# Refining a nanobody against a Dabb family protein

The target, a Dabb family protein from Bacteroidota (possibly one domain of it): MSIDLSKDGSSFVHHVFFYLKNPDNASAAEQLIDGLKKLTQVPTIQYYHIGLPAPTDRDVILGDYSISWLCLFKNLEEEEIYQSHPIHLKFIEECAHLWEKVEVFDSI

The starting binder, a nanobody of 125 residues: DVQLVESGGGLVQPGGSLRLSCAASGFTFGDAMMGWFRQAPGKEREFIGAINLRYSIIYYAISERGRFTISRDNSKNTLYLQMNSLRPEDTAVYYCAASRILFGARRSPGFYDYWGQGTLVTVSS

The two are predicted to dock like this:
Amino acid sequence: MSIDLSKDGSSFVHHVFFYLKNPDNASAAEQLIDGLKKLTQVPTIQYYHIGLPAPTDRDVILGDYSISWLCLFKNLEEEEIYQSHPIHLKFIEECAHLWEKVEVFDSI
Amino acid sequence: DVQLVESGGGLVQPGGSLRLSCAASGFTFGDAMMGWFRQAPGKEREFIGAINLRYSIIYYAISERGRFTISRDNSKNTLYLQMNSLRPEDTAVYYCAASRILFGARRSPGFYDYWGQGTLVTVSS
Repeated sequence: MSIDLSKDGSSFVHHVFFYLKNPDNASAAEQLIDGLKKLTQVPTIQYYHIGLPAPTDRDVILGDYSISWLCLFKNLEEEEIYQSHPIHLKFIEECAHLWEKVEVFDSI
Repeated sequence: DVQLVESGGGLVQPGGSLRLSCAASGFTFGDAMMGWFRQAPGKEREFIGAINLRYSIIYYAISERGRFTISRDNSKNTLYLQMNSLRPEDTAVYYCAASRILFGARRSPGFYDYWGQGTLVTVSS
């Protein structure tokens, strides 16, 4: 299914890249993915994608992250509600020990 | 009292690099959201990026993709902004900012309660 980002009500993209402390540990990746599945329940999320680096290798591609989390929100205000939502805060508390860093790119 | 002191600004040629520092005191360094902003003459403050120091979550404005990198040194309570491939339009006063609130409207200047005095970066031949 394709999402037309020009459609009324879905214009904020929140794209998150997780760098695990132990990227070769399958259990760590599974725990993070399970946490992200719970995070999908935040009601302001209009579309999401949980992904792994694609098997692409051109020089411009940044593929050294472990897990990609993509969300669409109606607008900036609904992404801010997501940030302070109890489900999101619980996700951080339970899963932050798994990653070395997280990089976030927001676009409109 | 919270204090933020930026340093590392100066005159640089186009294509050059600078690393800005923000020395922080008066709060627990690991329990803050800290941000970098810049303001060119006649313009509003522009968000560059932020870091949630507690959870190691780094946020970048889309326009800074690939040129600017945020890092920190916890032993020195210092936040850094590495700026590469500088262009004349990067000329501005650069500010660091801090909030004890760990989640919220991090791109808005109003989210941050504490600000440094700024450091001037001039990109000119």

Residues are numbered sequentially along each chain, without an antibody numbering scheme. Every structure here is computed rather than measured, as is every judgment of whether a swap raises, lowers or preserves binding.

The site combines a target strand, E100 to D106, with a helical surface spanning L76 to A96. The binder's CDR2 loop and the adjoining framework run along the strand, making backbone hydrogen bonds to target V102 and V104. Its CDR3 loop lies mainly against the helical surface, where target L89 and I92 are hydrophobic and E79 and E80 are acidic.

## 1. Position 106

With R to Y at position 106, in CDR3, the binder is predicted to bind the target more readily. The original arginine forms salt bridges with target E79 and D106. The tyrosine instead rests against target Q83 and hydrogen-bonds to D106, while the binder's neighboring R107 takes over the salt bridges and meets target L76. The gain probably comes from adding an aromatic contact without giving up the charge pairing. This variant becomes the current lead.

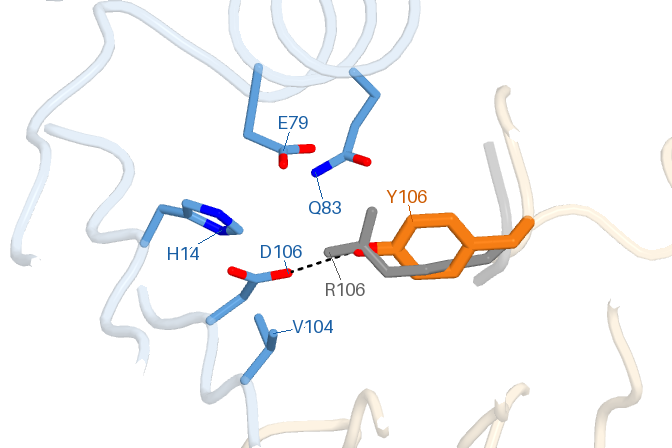
R to Y at position 106, with the old side chain in gray, the new one in orange, and target H14, E79, Q83, V104 and D106 in blue. Dashes in these pictures mark polar contacts in a single prediction; the text counts only contacts that most of the models share.

## 2. Positions 106 and 107

With Y to D at position 106 and R to Y at position 107, the binder is predicted to fall far short of the current lead. No reliable bound arrangement emerges, so the new contacts are unknown. Together, the swaps remove a positive charge and add a negative one near target E79 and D106, which plausibly turns attraction into repulsion. Neither is kept.

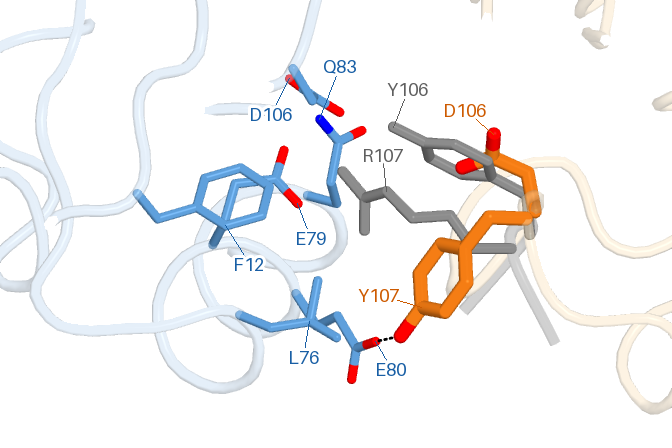
Y to D at position 106 and R to Y at position 107, with target L76, E79, E80, Q83 and D106.

## 3. Positions 55 and 58

The variant with Y to R at position 55 and I to W at position 58, both in CDR2, is expected to bind worse. Binder Y55 lies against target I92 and A96, and arginine loses the A96 contact. The tryptophan adds packing on target K101 and E103, binder I62 meets target F105, and the backbone hydrogen bonds survive. A loss at one position may be masking a gain at the other, but this pair cannot separate them. Both swaps are dropped.

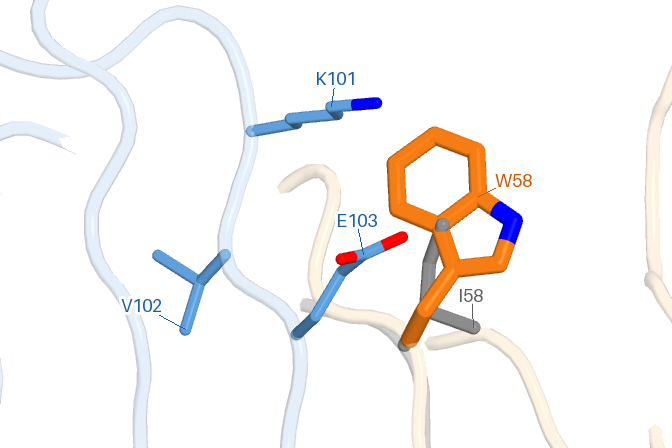
I to W at position 58, with target K101, V102 and E103.

## 4. Position 104

When G to L at position 104 is applied, binding is predicted to weaken sharply. This CDR3 glycine only grazes target Q83 and S84, yet the leucine variant cannot be placed on the target with confidence. There may be no room for a side chain, or the loop may need a backbone shape that glycine adopts most easily. Glycine stays.

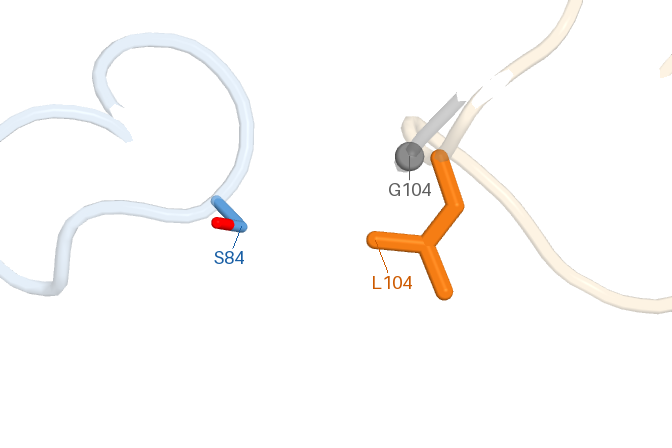
G to L at position 104, with target S84.

## 5. Positions 55 and 56

With Y to W at position 55 and S to G at position 56, the modelled binder engages the target far less readily. In the current lead, Y55 covers target I92 and A96, while S56 touches target K101 and pairs with the backbone of V102. The variant has no dependable placement. A larger ring could crowd the helix, and glycine could loosen the paired backbone, so either swap might be responsible. The lead is unchanged.

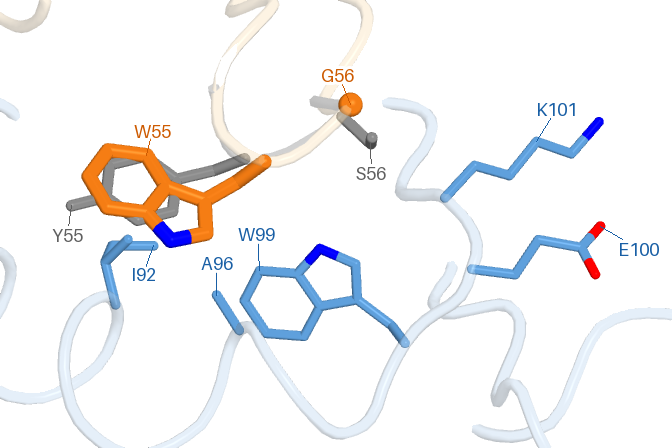
Y to W at position 55 and S to G at position 56, laid onto the earlier design's pose, with target I92, A96, W99, E100 and K101.

## 6. Position 110

With G to D at position 110, the binder is predicted to perform much like the current lead. Neither residue makes lasting contact with the target from this part of CDR3, which probably explains why the added charge matters so little. The swap is not carried forward.

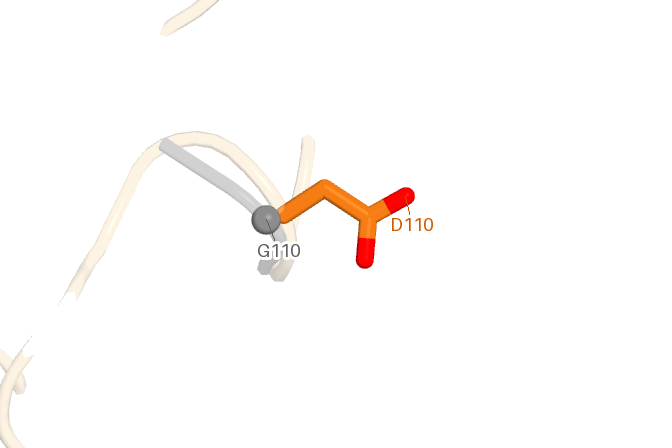
G to D at position 110, with no target residue close enough to be drawn.

## 7. Position 106

The variant with Y to N at position 106 is expected to bind worse. Asparagine keeps neither the packing on target Q83 nor the hydrogen bond to target D106. Binder R107 also loses touch with target L76, although binder I62 picks up target F105. Asparagine can form hydrogen bonds, but here it seems too short to reach tyrosine's partners. Tyrosine stays.

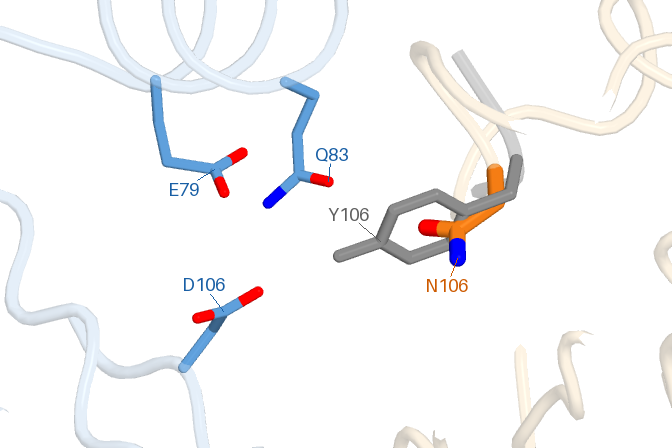
Y to N at position 106, with target E79, Q83 and D106.

## 8. Positions 106 and 107

When Y to Q at position 106 and R to Y at position 107 are applied, predicted binding weakens. The glutamine loses target Q83 and only brushes target D106. The new tyrosine keeps contact with target L76 and both packs against and hydrogen-bonds to E80, while binder I62 meets target F105. The arginine's salt bridges are gone, however, and the new contacts apparently do not cover the combined losses. Neither swap is kept.

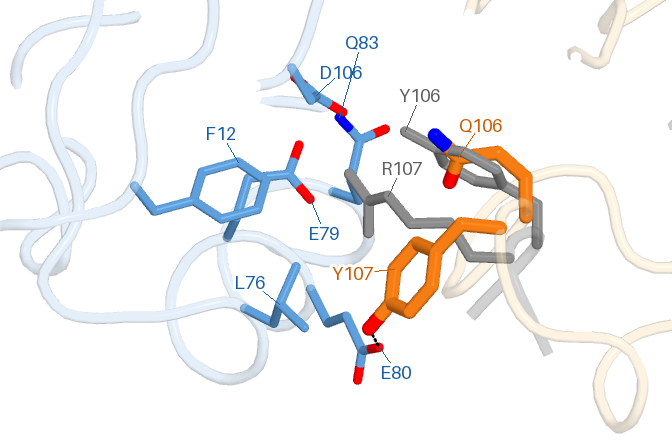
Y to Q at position 106 and R to Y at position 107, with target L76, E79, E80, Q83 and D106.

## 9. Positions 55 and 57

With Y to W at position 55 and I to Y at position 57, the binder is predicted to bind far less readily. In the current lead, Y55 sits on target I92 and A96, and I57 on target W99 and V102. The variant finds no convincing fit, perhaps because the larger side chains overfill this hydrophobic patch. Tryptophan at 55 is shared with variant 5, but neither variant isolates it. Both swaps are dropped.

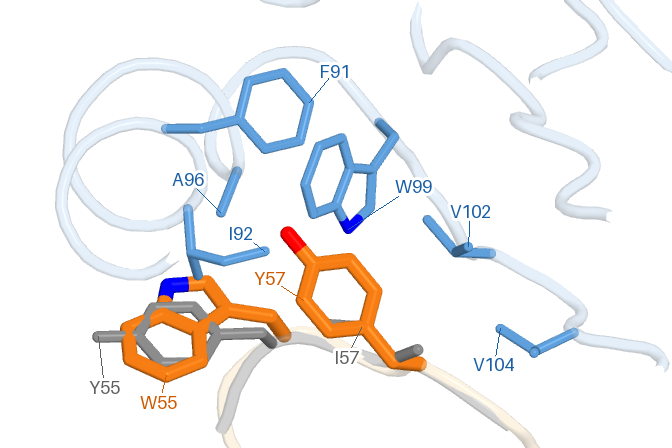
Y to W at position 55 and I to Y at position 57, laid onto the earlier design's pose, with target F91, I92, A96, W99, V102 and V104.

## 10. Positions 56 and 105

With S to W at position 56 and A to V at position 105, the binder is computed to underperform the current lead. Despite its size, tryptophan only repeats serine's contacts with target K101 and V102. Valine presses more closely on target E80 than alanine does, but binder F103 loses target H88. Added bulk may shift CDR3, though neither swap can be singled out. The lead is unchanged.

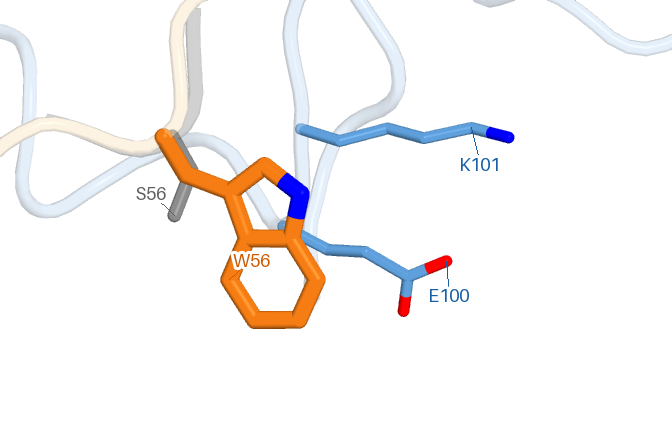
S to W at position 56, with target E100 and K101.

## 11. Position 58

The variant with I to F at position 58 is predicted to bind better. Isoleucine contributes through backbone hydrogen bonds to target V102 and V104. Phenylalanine keeps these and lays its ring against target K101 and E103. Although charged at their tips, lysine and glutamate have hydrocarbon stems, and covering them likely explains the gain. Tryptophan reaches the same residues in variant 3, which hints that the trouble there lies at position 55. The current lead now carries F58 and Y106.

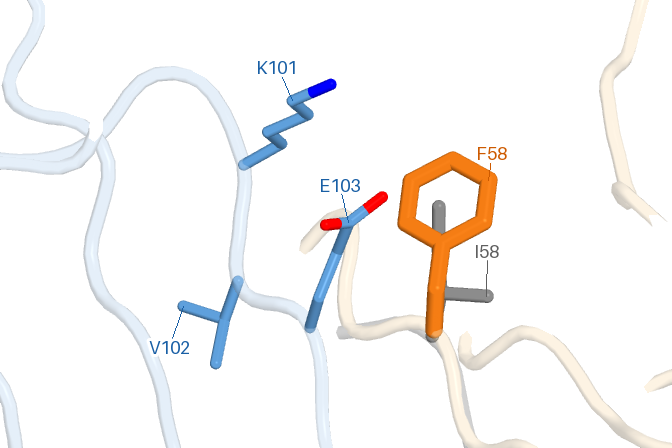
I to F at position 58, with target K101, V102 and E103.

## 12. Position 58

When F to N at position 58 is applied, binding is expected to weaken. The backbone hydrogen bonds persist, but the small polar side chain no longer covers target K101 and E103. This supports the idea that the ring's packing adds something beyond strand pairing. Phenylalanine stays.

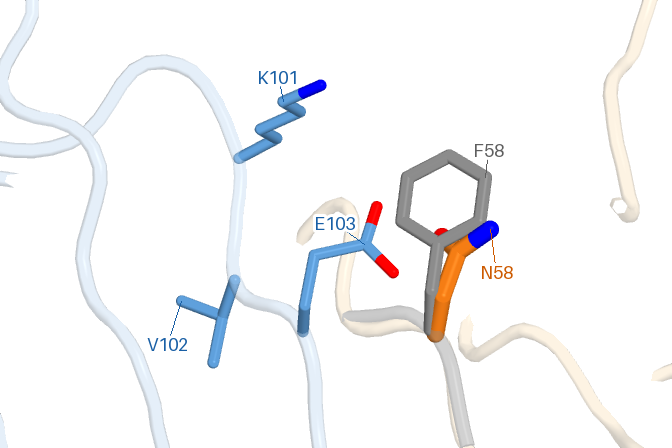
F to N at position 58, with target K101, V102 and E103.

## 13. Position 55

With Y to M at position 55, the modelled binder engages the target far less readily. No trustworthy complex emerges, and here the effect belongs to position 55 alone. Methionine is hydrophobic but flexible, so target I92 and A96 seem to favor the particular shape of tyrosine's flat ring. Tyrosine stays.

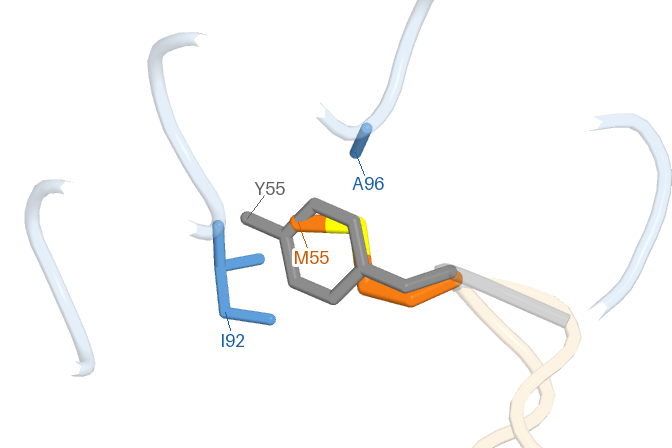
Y to M at position 55, with target I92 and A96.

## 14. Position 103

With F to Y at position 103, the binder is predicted to underperform the current lead. This CDR3 phenylalanine nestles against target H88, L89 and I92, and tyrosine loses the H88 contact. The only chemical difference is a hydroxyl, which is costly to bury without a partner and may displace the ring. The swap is dropped.

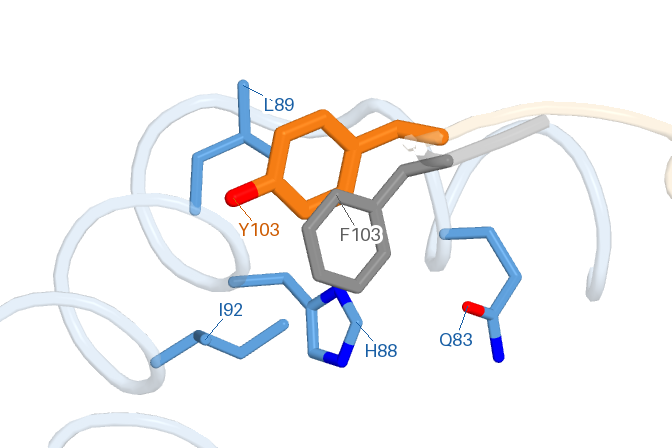
F to Y at position 103, with target Q83, H88, L89 and I92.

## 15. Positions 56 and 110

The variant with S to N at position 56 and G to E at position 110 is expected to bind better. Asparagine preserves serine's contacts with target K101 and V102 and adds a hydrogen bond to the backbone of target E100. Position 110 still makes no lasting contact. The new hydrogen bond is a plausible explanation, but neither swap is tested alone, so the credit belongs to the pair. Both join the current lead.

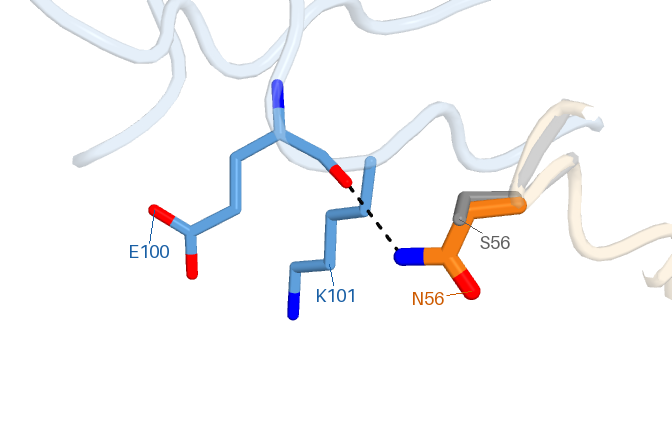
S to N at position 56, with target E100 and K101.

## 16. Positions 56 and 58

When N to S at position 56 and F to T at position 58 are applied, predicted binding weakens greatly. The hydrogen bond to target E100 disappears, along with the packing on K101 and E103, and binder I62 leaves target F105. Backbone pairing with target V102 and V104 remains, suggesting that it needs support from the side chains around it. Neither swap is kept.

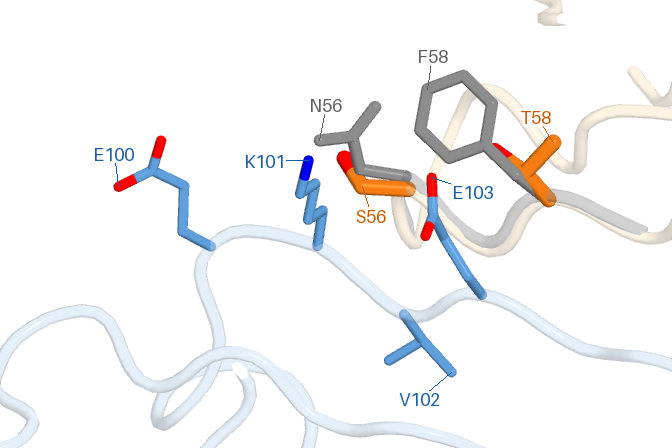
N to S at position 56 and F to T at position 58, with target E100, K101, V102 and E103.

## 17. Position 105

With A to G at position 105, the binder is predicted to bind about as before. Removing the methyl group leaves only a glancing contact with target E80, and binder I62 loses target F105. Neither contact appears to contribute much. The current lead keeps its alanine.

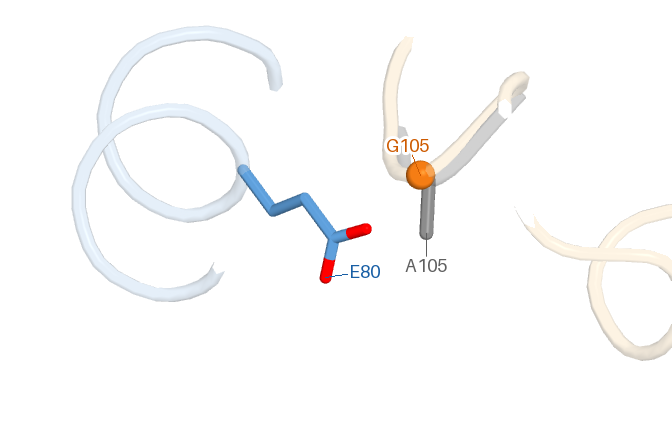
A to G at position 105, with target E80.

## The final design

The best design overall is variant 15: DVQLVESGGGLVQPGGSLRLSCAASGFTFGDAMMGWFRQAPGKEREFIGAINLRYNIFYYAISERGRFTISRDNSKNTLYLQMNSLRPEDTAVYYCAASRILFGAYRSPEFYDYWGQGTLVTVSS

It carries S to N at position 56, I to F at position 58, R to Y at position 106 and G to E at position 110. It is predicted to bind far better than the starting nanobody, with moderate confidence in the modelled interface.

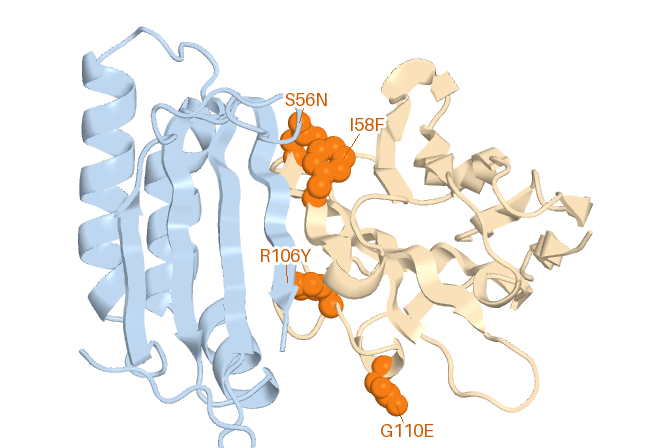
The final complex, with the target in pale blue, the binder in pale orange, and side chains that differ from the start as orange spheres.

## What this target wants

Along the target strand, the predictions favor backbone pairing through binder positions 56, 58 and 60, reinforced by phenylalanine at 58 across target K101 and E103. Asparagine at 56 reaches the target backbone, though its benefit is seen only alongside glutamate at 110. On the hydrophobic surface, the favored design keeps Y55, I57 and F103. Near target E79 and D106, the predictions favor tyrosine at binder position 106, with arginine at 107 supplying the positive charge.

They disfavor replacing binder Y55, putting leucine in place of G104, adding a hydroxyl at 103, or using small polar residues at 58 or 106. Paired swaps that remove R107 or put large rings at 56 or 57 also fare poorly. The predicted room for variation lies at binder position 105, which accepts alanine or glycine, and at position 110, which tolerates an acidic side chain.